# Substitutions in a nanobody against a Methylobacterium DUF2188 protein

The target is a DUF2188 domain-containing protein from Methylobacterium.

Target sequence: MEASDLKDHPPFRVITFRDGQEVISEDVETEVAARTRFASAIDLCQSRDAAHSHRVELHSGGETIETWPQSGA

Starting nanobody, numbered sequentially rather than by an antibody scheme: QVQLVESGGGLVQAGGSLRLSCAASGFTVSRYGMAWFRRAPGKEREFVAAIIRGSGYTFYTDSVKGRFTISRDHAKNTVSLQMNSLRPEDTAVYYCATLGPSSDGGYWGQGTRVTVSA

This is the structural model for those sequences.
């Protein structure tokens, strides 16, 4: 039908917040790369036991499509 | 010689279940985050589920939450996708992929077809 049938689409961004402030933001060209960077950011935060102060968001087309920690984390 | 081989696809009626498997060779599944993507007829590939490397946290696209479960079996070196309460909209070729090694991409399987009939 139309290109609007695409689920997740560029531009992708991976954003890390510390204490509610954006501290890292990375534009990513493809969904696979964006999911990779999102996963890597989470693993880094967890390795430093920083989940209490950090949040990572994945954005697609200007919309937040995933957030870590997830609800109830 | 990295290879990912999906299996377990087939024809199933709506409301049914299937379990997809992704056998990895040339690396251990704990080395990378692992994900499932799917491509419905006439559409772009879309993300379905992922399991994060070290931590094992899981993520799902909204349309499959509560119905699909991704898991990892280190002894068999596989990643699985348990698909319950299947709907016709889940009809697609399902692909297993790594999240990495580079930020630009990973390794992909050839896909396994799932058809869900009304």
């Amino acid at each position: 039908m139309e290109a609007s049938d695409l689920k997740d689409h560029p531009p992708f961004r991976v954003i890390t917040f510390r204490d509610g402030q954006e501290v890292i933001s990375e534009d990513v060209e493809t969904e696979v790369a964006a999911r990779t960077r999102f996963a890597s950011a989470i693993d880094l935060c967890q390795s430093r036991d920083a989940a209490h102060s950090h949040r990572v968001e994945l954005h697609s087309g200007g919309e937040t499509i995933e957030t870590w920690p997830q609800s109830g984390a | 010689q990295v290879q990912l081989v999906e299996s377990g696809g087939g024809l199933v009626q709506a409301g049914g279940s299937l379990r997809l498997s992704c056998a990895a060779s040339g690396f251990t599944v704990s080395r990378y985050g692992m994900a499932w993507f799917r491509r419905a007829p006439g559409k772009e590939r879309e993300f379905v589920a992922a399991i994060i490397r070290g931590s094992g946290y899981t993520f799902y696209t909204d349309s499959v939450k509560g119905r699909f479960t991704i898991s990892r079996d280190h002894a068999k070196n596989t990643v699985s996708l348990q698909m319950n309460s299947l709907r016709p909209e889940d009809t697609a070729v399902y692909y297993c992929a790594t999240l990495g090694p580079s930020s630009d991409g990973g390794y992909w399987g050839q896909g396994t077809r799932v058809t869900v009939s009304a």

All structures and effects described here are computed, not measured in experiments.

## 1. G100Y

G100Y likely disfavors complex formation, and strongly. In the starting design, which is the initial baseline, G100 in CDR3 hydrogen bonds through its backbone to target T36. The tyrosine mutant has no reliable docked pose. The loop may need the small size or backbone freedom of glycine, which stays.

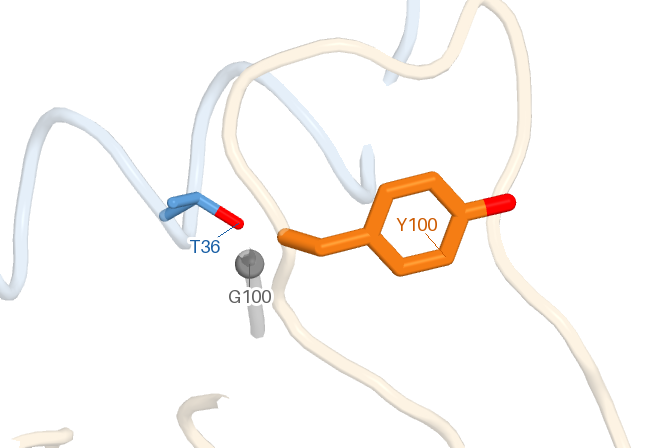
G100Y beside target T36, with the old side chain in gray, the new one in orange and target residues in blue. Throughout, dashed lines are the polar contacts of just the one model drawn; the text counts only contacts that most of the models share.

## 2. G33N

Introducing G33N into the binder increases its predicted affinity for the target. G33 in CDR1 has no consistent target contact, whereas asparagine rests against A39 on the target's helix, plausibly filling space that glycine leaves empty.

Elsewhere, framework F47 gains packing and a backbone hydrogen bond with target E31, and binder R53 gains packing against target D43, while framework E44 loses contact with target L6. G33N is carried forward into the baseline.

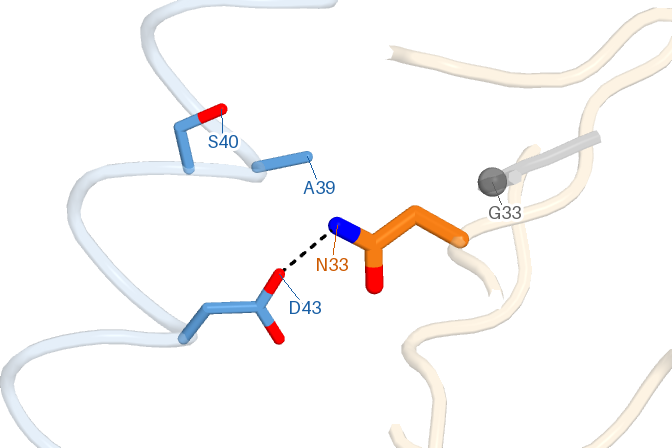
G33N with target A39, S40 and D43.

## 3. I52S

After I52S, the modelled affinity for the target is much lower. I52 in CDR2 lies against target A39, as binder N33 does, and with serine the binder cannot be placed with confidence. A target alanine offers only a methyl group, so a sizeable hydrophobic partner is probably needed to reach and cover it. I52 is kept.

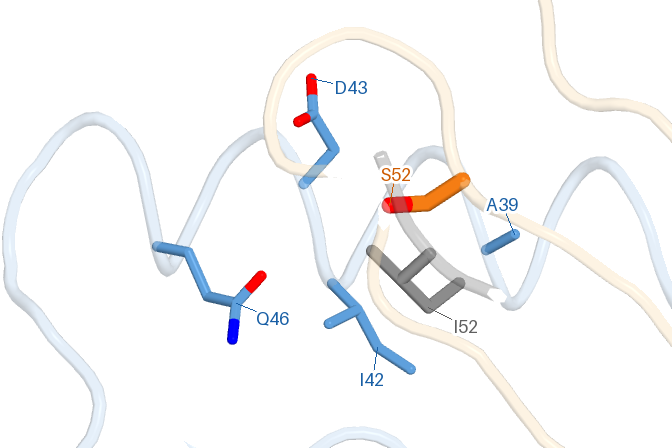
I52S with target A39, I42, D43 and Q46.

## 4. R53K

Consider R53K: relative to the baseline, the expected affinity is lowered. In CDR2, both arginine and lysine lean on target D43 and form a salt bridge with it, so the contacts do not explain the drop. Arginine's flat guanidinium group may pair with the carboxylate better than lysine's amine does. The baseline retains R53.

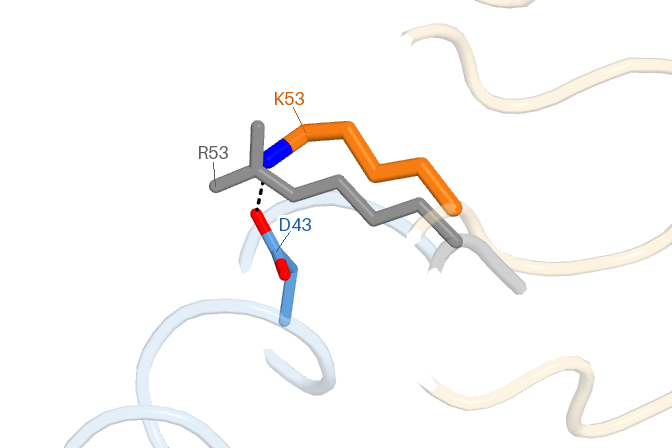
R53K next to target D43.

## 5. S103G

S103G likely works strongly against complex formation. In the baseline, S103 in CDR3 only grazes target A33, T36 and R37, yet the glycine mutant has no dependable pose. Such light contacts hardly account for that, though an extra glycine may make the loop too flexible. Serine stays.

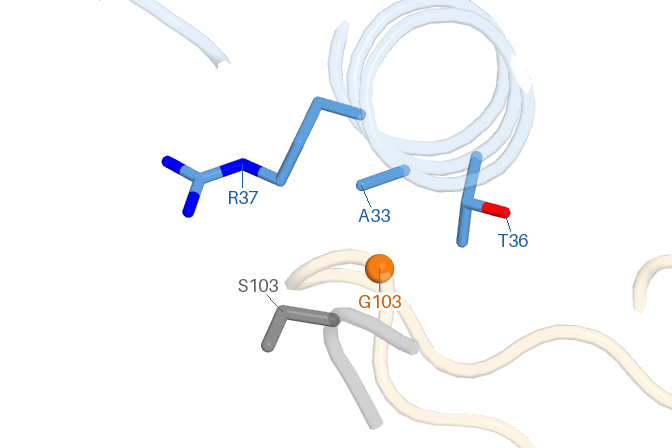
S103G with target A33, T36 and R37.

## 6. G105Y

Introducing G105Y sharply decreases the binder's predicted affinity. G105 in CDR3 brushes target V32 and T36, and no convincing complex emerges with tyrosine. There may be no room for a ring this near the helix, or the loop may rely on a backbone shape that favors glycine. The substitution is dropped.

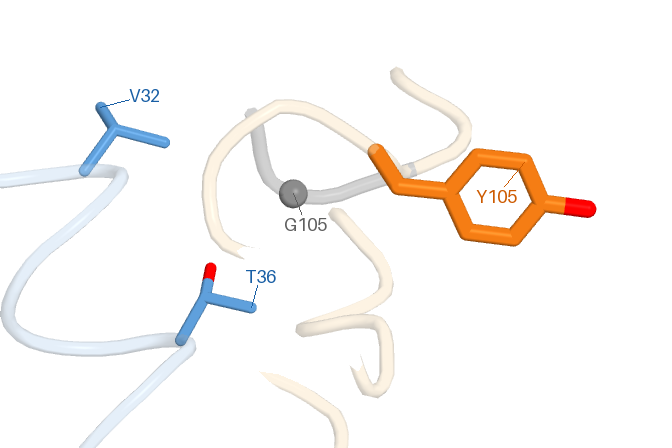
G105Y overlaid on the baseline pose, with target V32 and T36.

## 7. S103Y

After S103Y, the computed affinity for the target is lower. Where serine only skims the helix, tyrosine settles against target A33, and binder I52 gains contact with target D43. However, binder F59 loses its packing against target E66 and W68, and binder D62 comes close to that same E66, putting negative charges side by side. These costs seem to outweigh the local gain, and S103 remains.

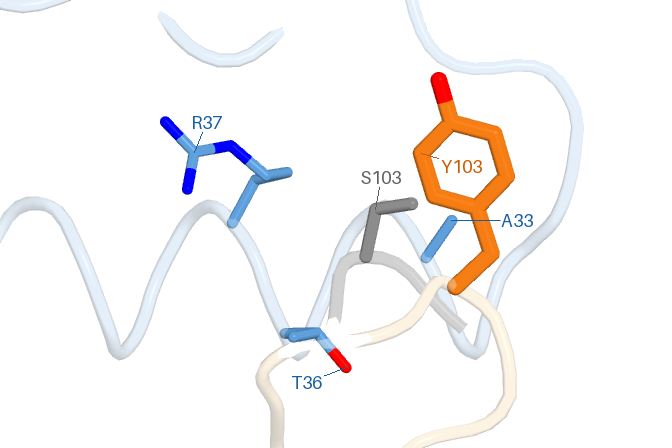
S103Y with target A33, T36 and R37.

## 8. Y57S

Consider Y57S: the predicted affinity falls far below that of the baseline. There, Y57 in CDR2 rests on target W68 and hydrogen bonds to both the backbone and side chain of target Q70. The mutant docks differently, with serine touching and hydrogen bonding to target D43. That new bond apparently cannot make up for the original arrangement, so the baseline is unchanged.

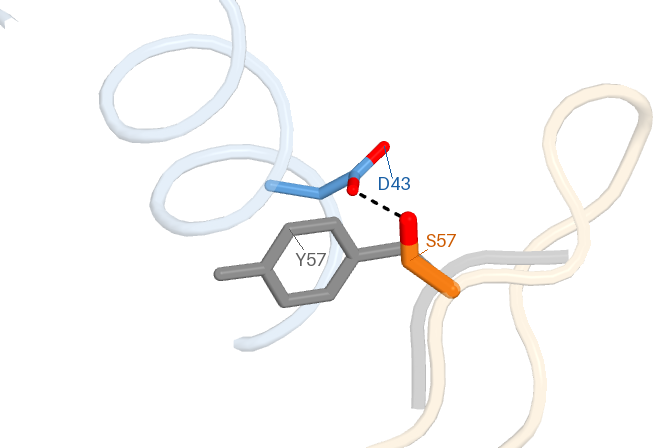
Y57S near target D43, with the baseline binder overlaid on the mutant's pose.

## 9. Y57K

Y57K likely disfavors complex formation by a wide margin. It replaces the ring lying on target W68 with a flexible, charged chain, and the binder has no trustworthy placement. Lysine presumably reproduces neither that packing nor the hydrogen bonds to target Q70. It is not carried forward.

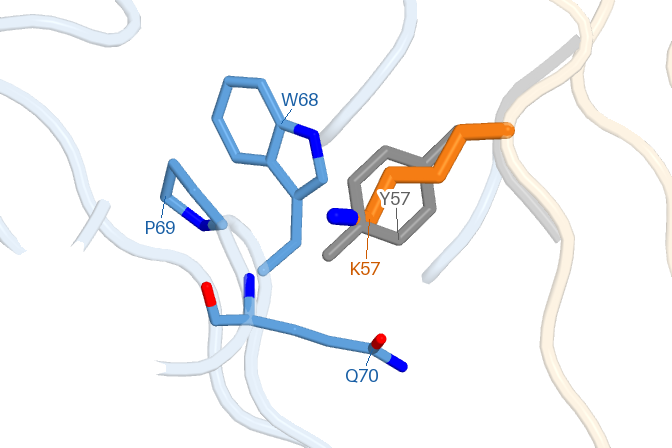
Y57K overlaid on the baseline pose, with target W68, P69 and Q70.

## 10. Y57F

Introducing Y57F greatly decreases the modelled affinity for the target. Phenylalanine lacks only tyrosine's hydroxyl, yet the mutant has no well-defined pose. This suggests that tyrosine depends on its hydrogen bonds to target Q70, and that a ring beside target W68 is not enough. The baseline stands.

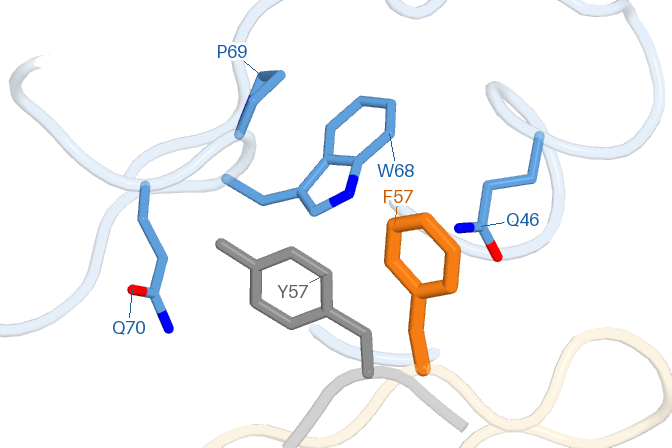
Y57F with target Q46, W68, P69 and Q70.

## 11. G100R

After G100R, the expected affinity for the target is lower. In this baseline G100 makes only glancing contact with target T36, and arginine does no more. Binder I52 and Y57 gain packing against target D43 and I42, respectively, but binder F59 loses target E66 and W68, and binder L99 loses target R35.

The same F59 losses accompany S103Y, which suggests that bulk in CDR3 can disturb packing elsewhere in the interface. G100 is kept.

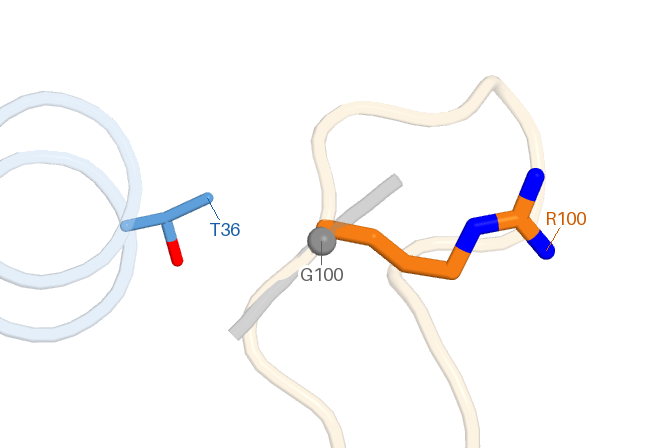
G100R beside target T36.

## 12. Y57I

Consider Y57I: relative to the baseline, the predicted affinity is raised. Isoleucine gives up tyrosine's hydrogen bonds and only lightly touches target Q46, W68 and Q70. Meanwhile, framework E44 gains a salt bridge with target K7.

The local contacts do not explain the gain. One possibility is that isoleucine, which is beta-branched unlike serine, lysine or phenylalanine, steadies this stretch of CDR2 without needing tyrosine's hydrogen bonds. Y57I joins G33N in the baseline.

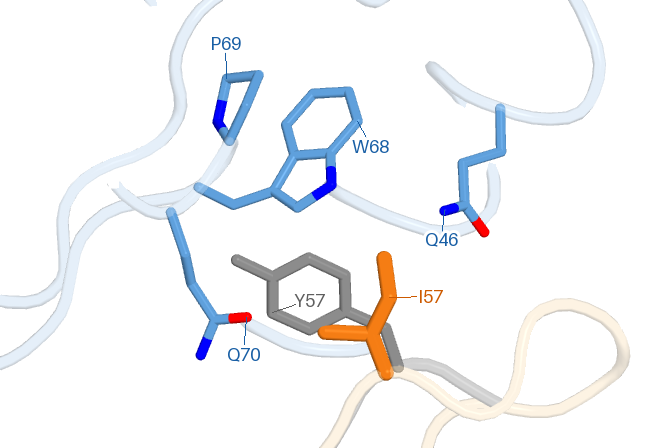
Y57I with target Q46, W68, P69 and Q70.

## 13. I57M

I57M likely makes complex formation much less favorable. I57 has only marginal contact with target Q46, W68 and Q70, but methionine leaves the binder without a reliable pose. Both residues are hydrophobic and similar in size, so isoleucine's branched, less flexible shape may be what counts. I57 stays.

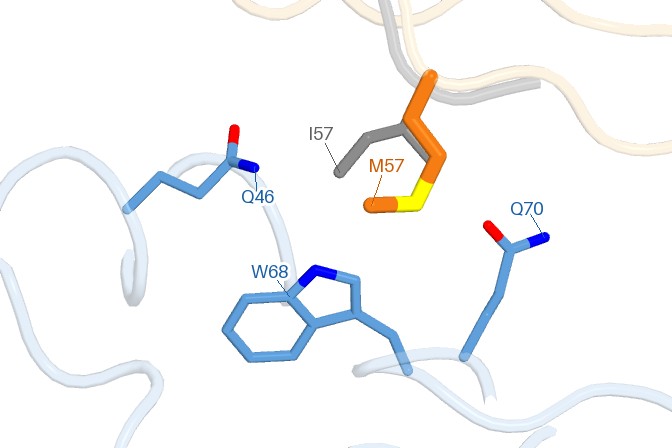
I57M overlaid on the baseline pose, with target Q46, W68 and Q70.

## 14. I57H

Introducing I57H steeply decreases the computed affinity. In place of isoleucine's light contacts, histidine hydrogen bonds to target D43. The pose shifts, and the salt bridge between binder E44 and target K7 is lost. As with serine, a polar group here may draw the binder toward target D43 at the expense of the overall fit. Histidine is not adopted.

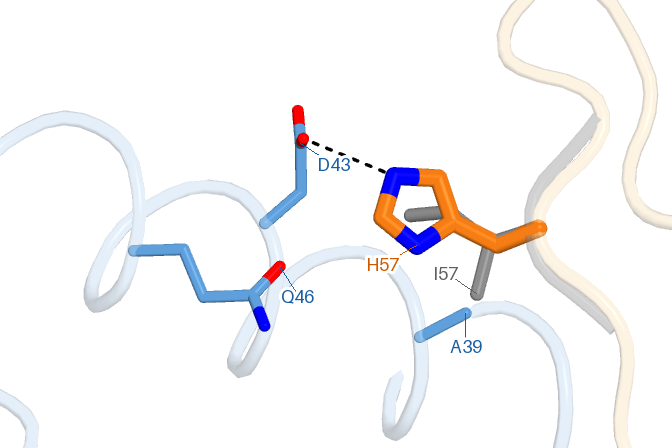
I57H with target A39, D43 and Q46, with the baseline binder overlaid on the mutant's pose.

## 15. G105Y

After G105Y, now on the baseline carrying I57, the predicted affinity is far lower. G105 still just reaches target V32 and T36, and tyrosine again gives no credible pose. Seeing this on both backgrounds points to a local constraint in CDR3, and glycine is retained.

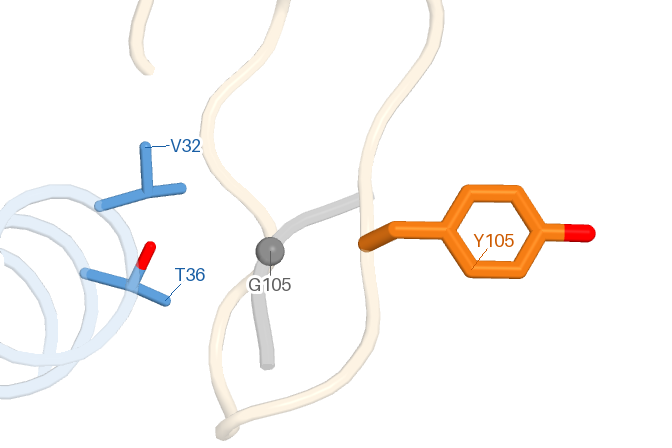
G105Y with target V32 and T36.

## 16. T58L

Consider T58L: the modelled affinity is neither appreciably raised nor lowered. This CDR2 residue hydrogen bonds to target Q70 through its own backbone, which leucine does too, so the side chain probably matters little. The salt bridge from binder E44 to target K7 disappears without an evident cost, suggesting that it is not essential. The baseline keeps T58.

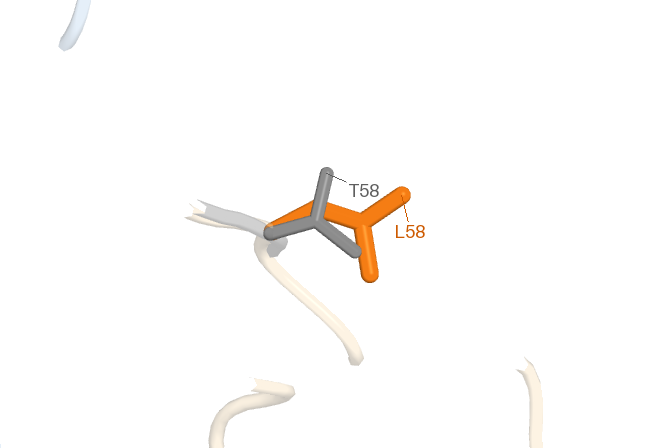
T58L, with no target residue near enough to be drawn.

## What the predictions favor against this target

The best design of the series carries G33N and Y57I. It ranks far above the start, and its interface is predicted with moderate confidence.

Final sequence: QVQLVESGGGLVQAGGSLRLSCAASGFTVSRYNMAWFRRAPGKEREFVAAIIRGSGITFYTDSVKGRFTISRDHAKNTVSLQMNSLRPEDTAVYYCATLGPSSDGGYWGQGTRVTVSA

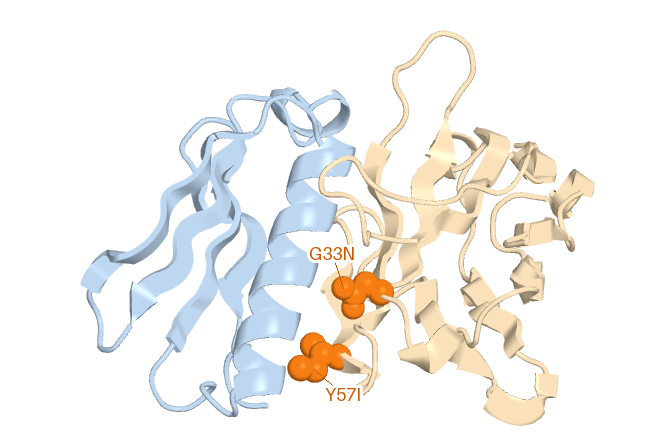
The whole final complex, with the target in pale blue, the binder in pale orange and the side chains that differ from the start as orange spheres.

The predictions favor a binder that closely covers the target's helix. Binder N33, I52 and L99 gather around target A39, with asparagine preferred over glycine at 33 and hydrophobic isoleucine strongly preferred over serine at 52. Target D43 is better served by arginine than lysine at binder position 53, and binder S55 hydrogen bonds to target Q46.

Aromatic residues supply much of the remaining packing, although no mutant tests them directly. Framework F37 and W108 cover target V32, framework F47 meets target E31 and R35, and binder F59 spans target F38, I42, E66, W68 and Q70. Nearby, binder position 57 does best with isoleucine, followed by tyrosine, while position 58 contacts the target through its backbone and accepts threonine or leucine.

The predictions argue against serine, lysine, phenylalanine, methionine or histidine at 57, against bulky side chains at 100, 103 or 105, and against glycine at 103. They favor keeping those CDR3 positions small, as G100, S103 and G105, and preserving the broad packing of F59.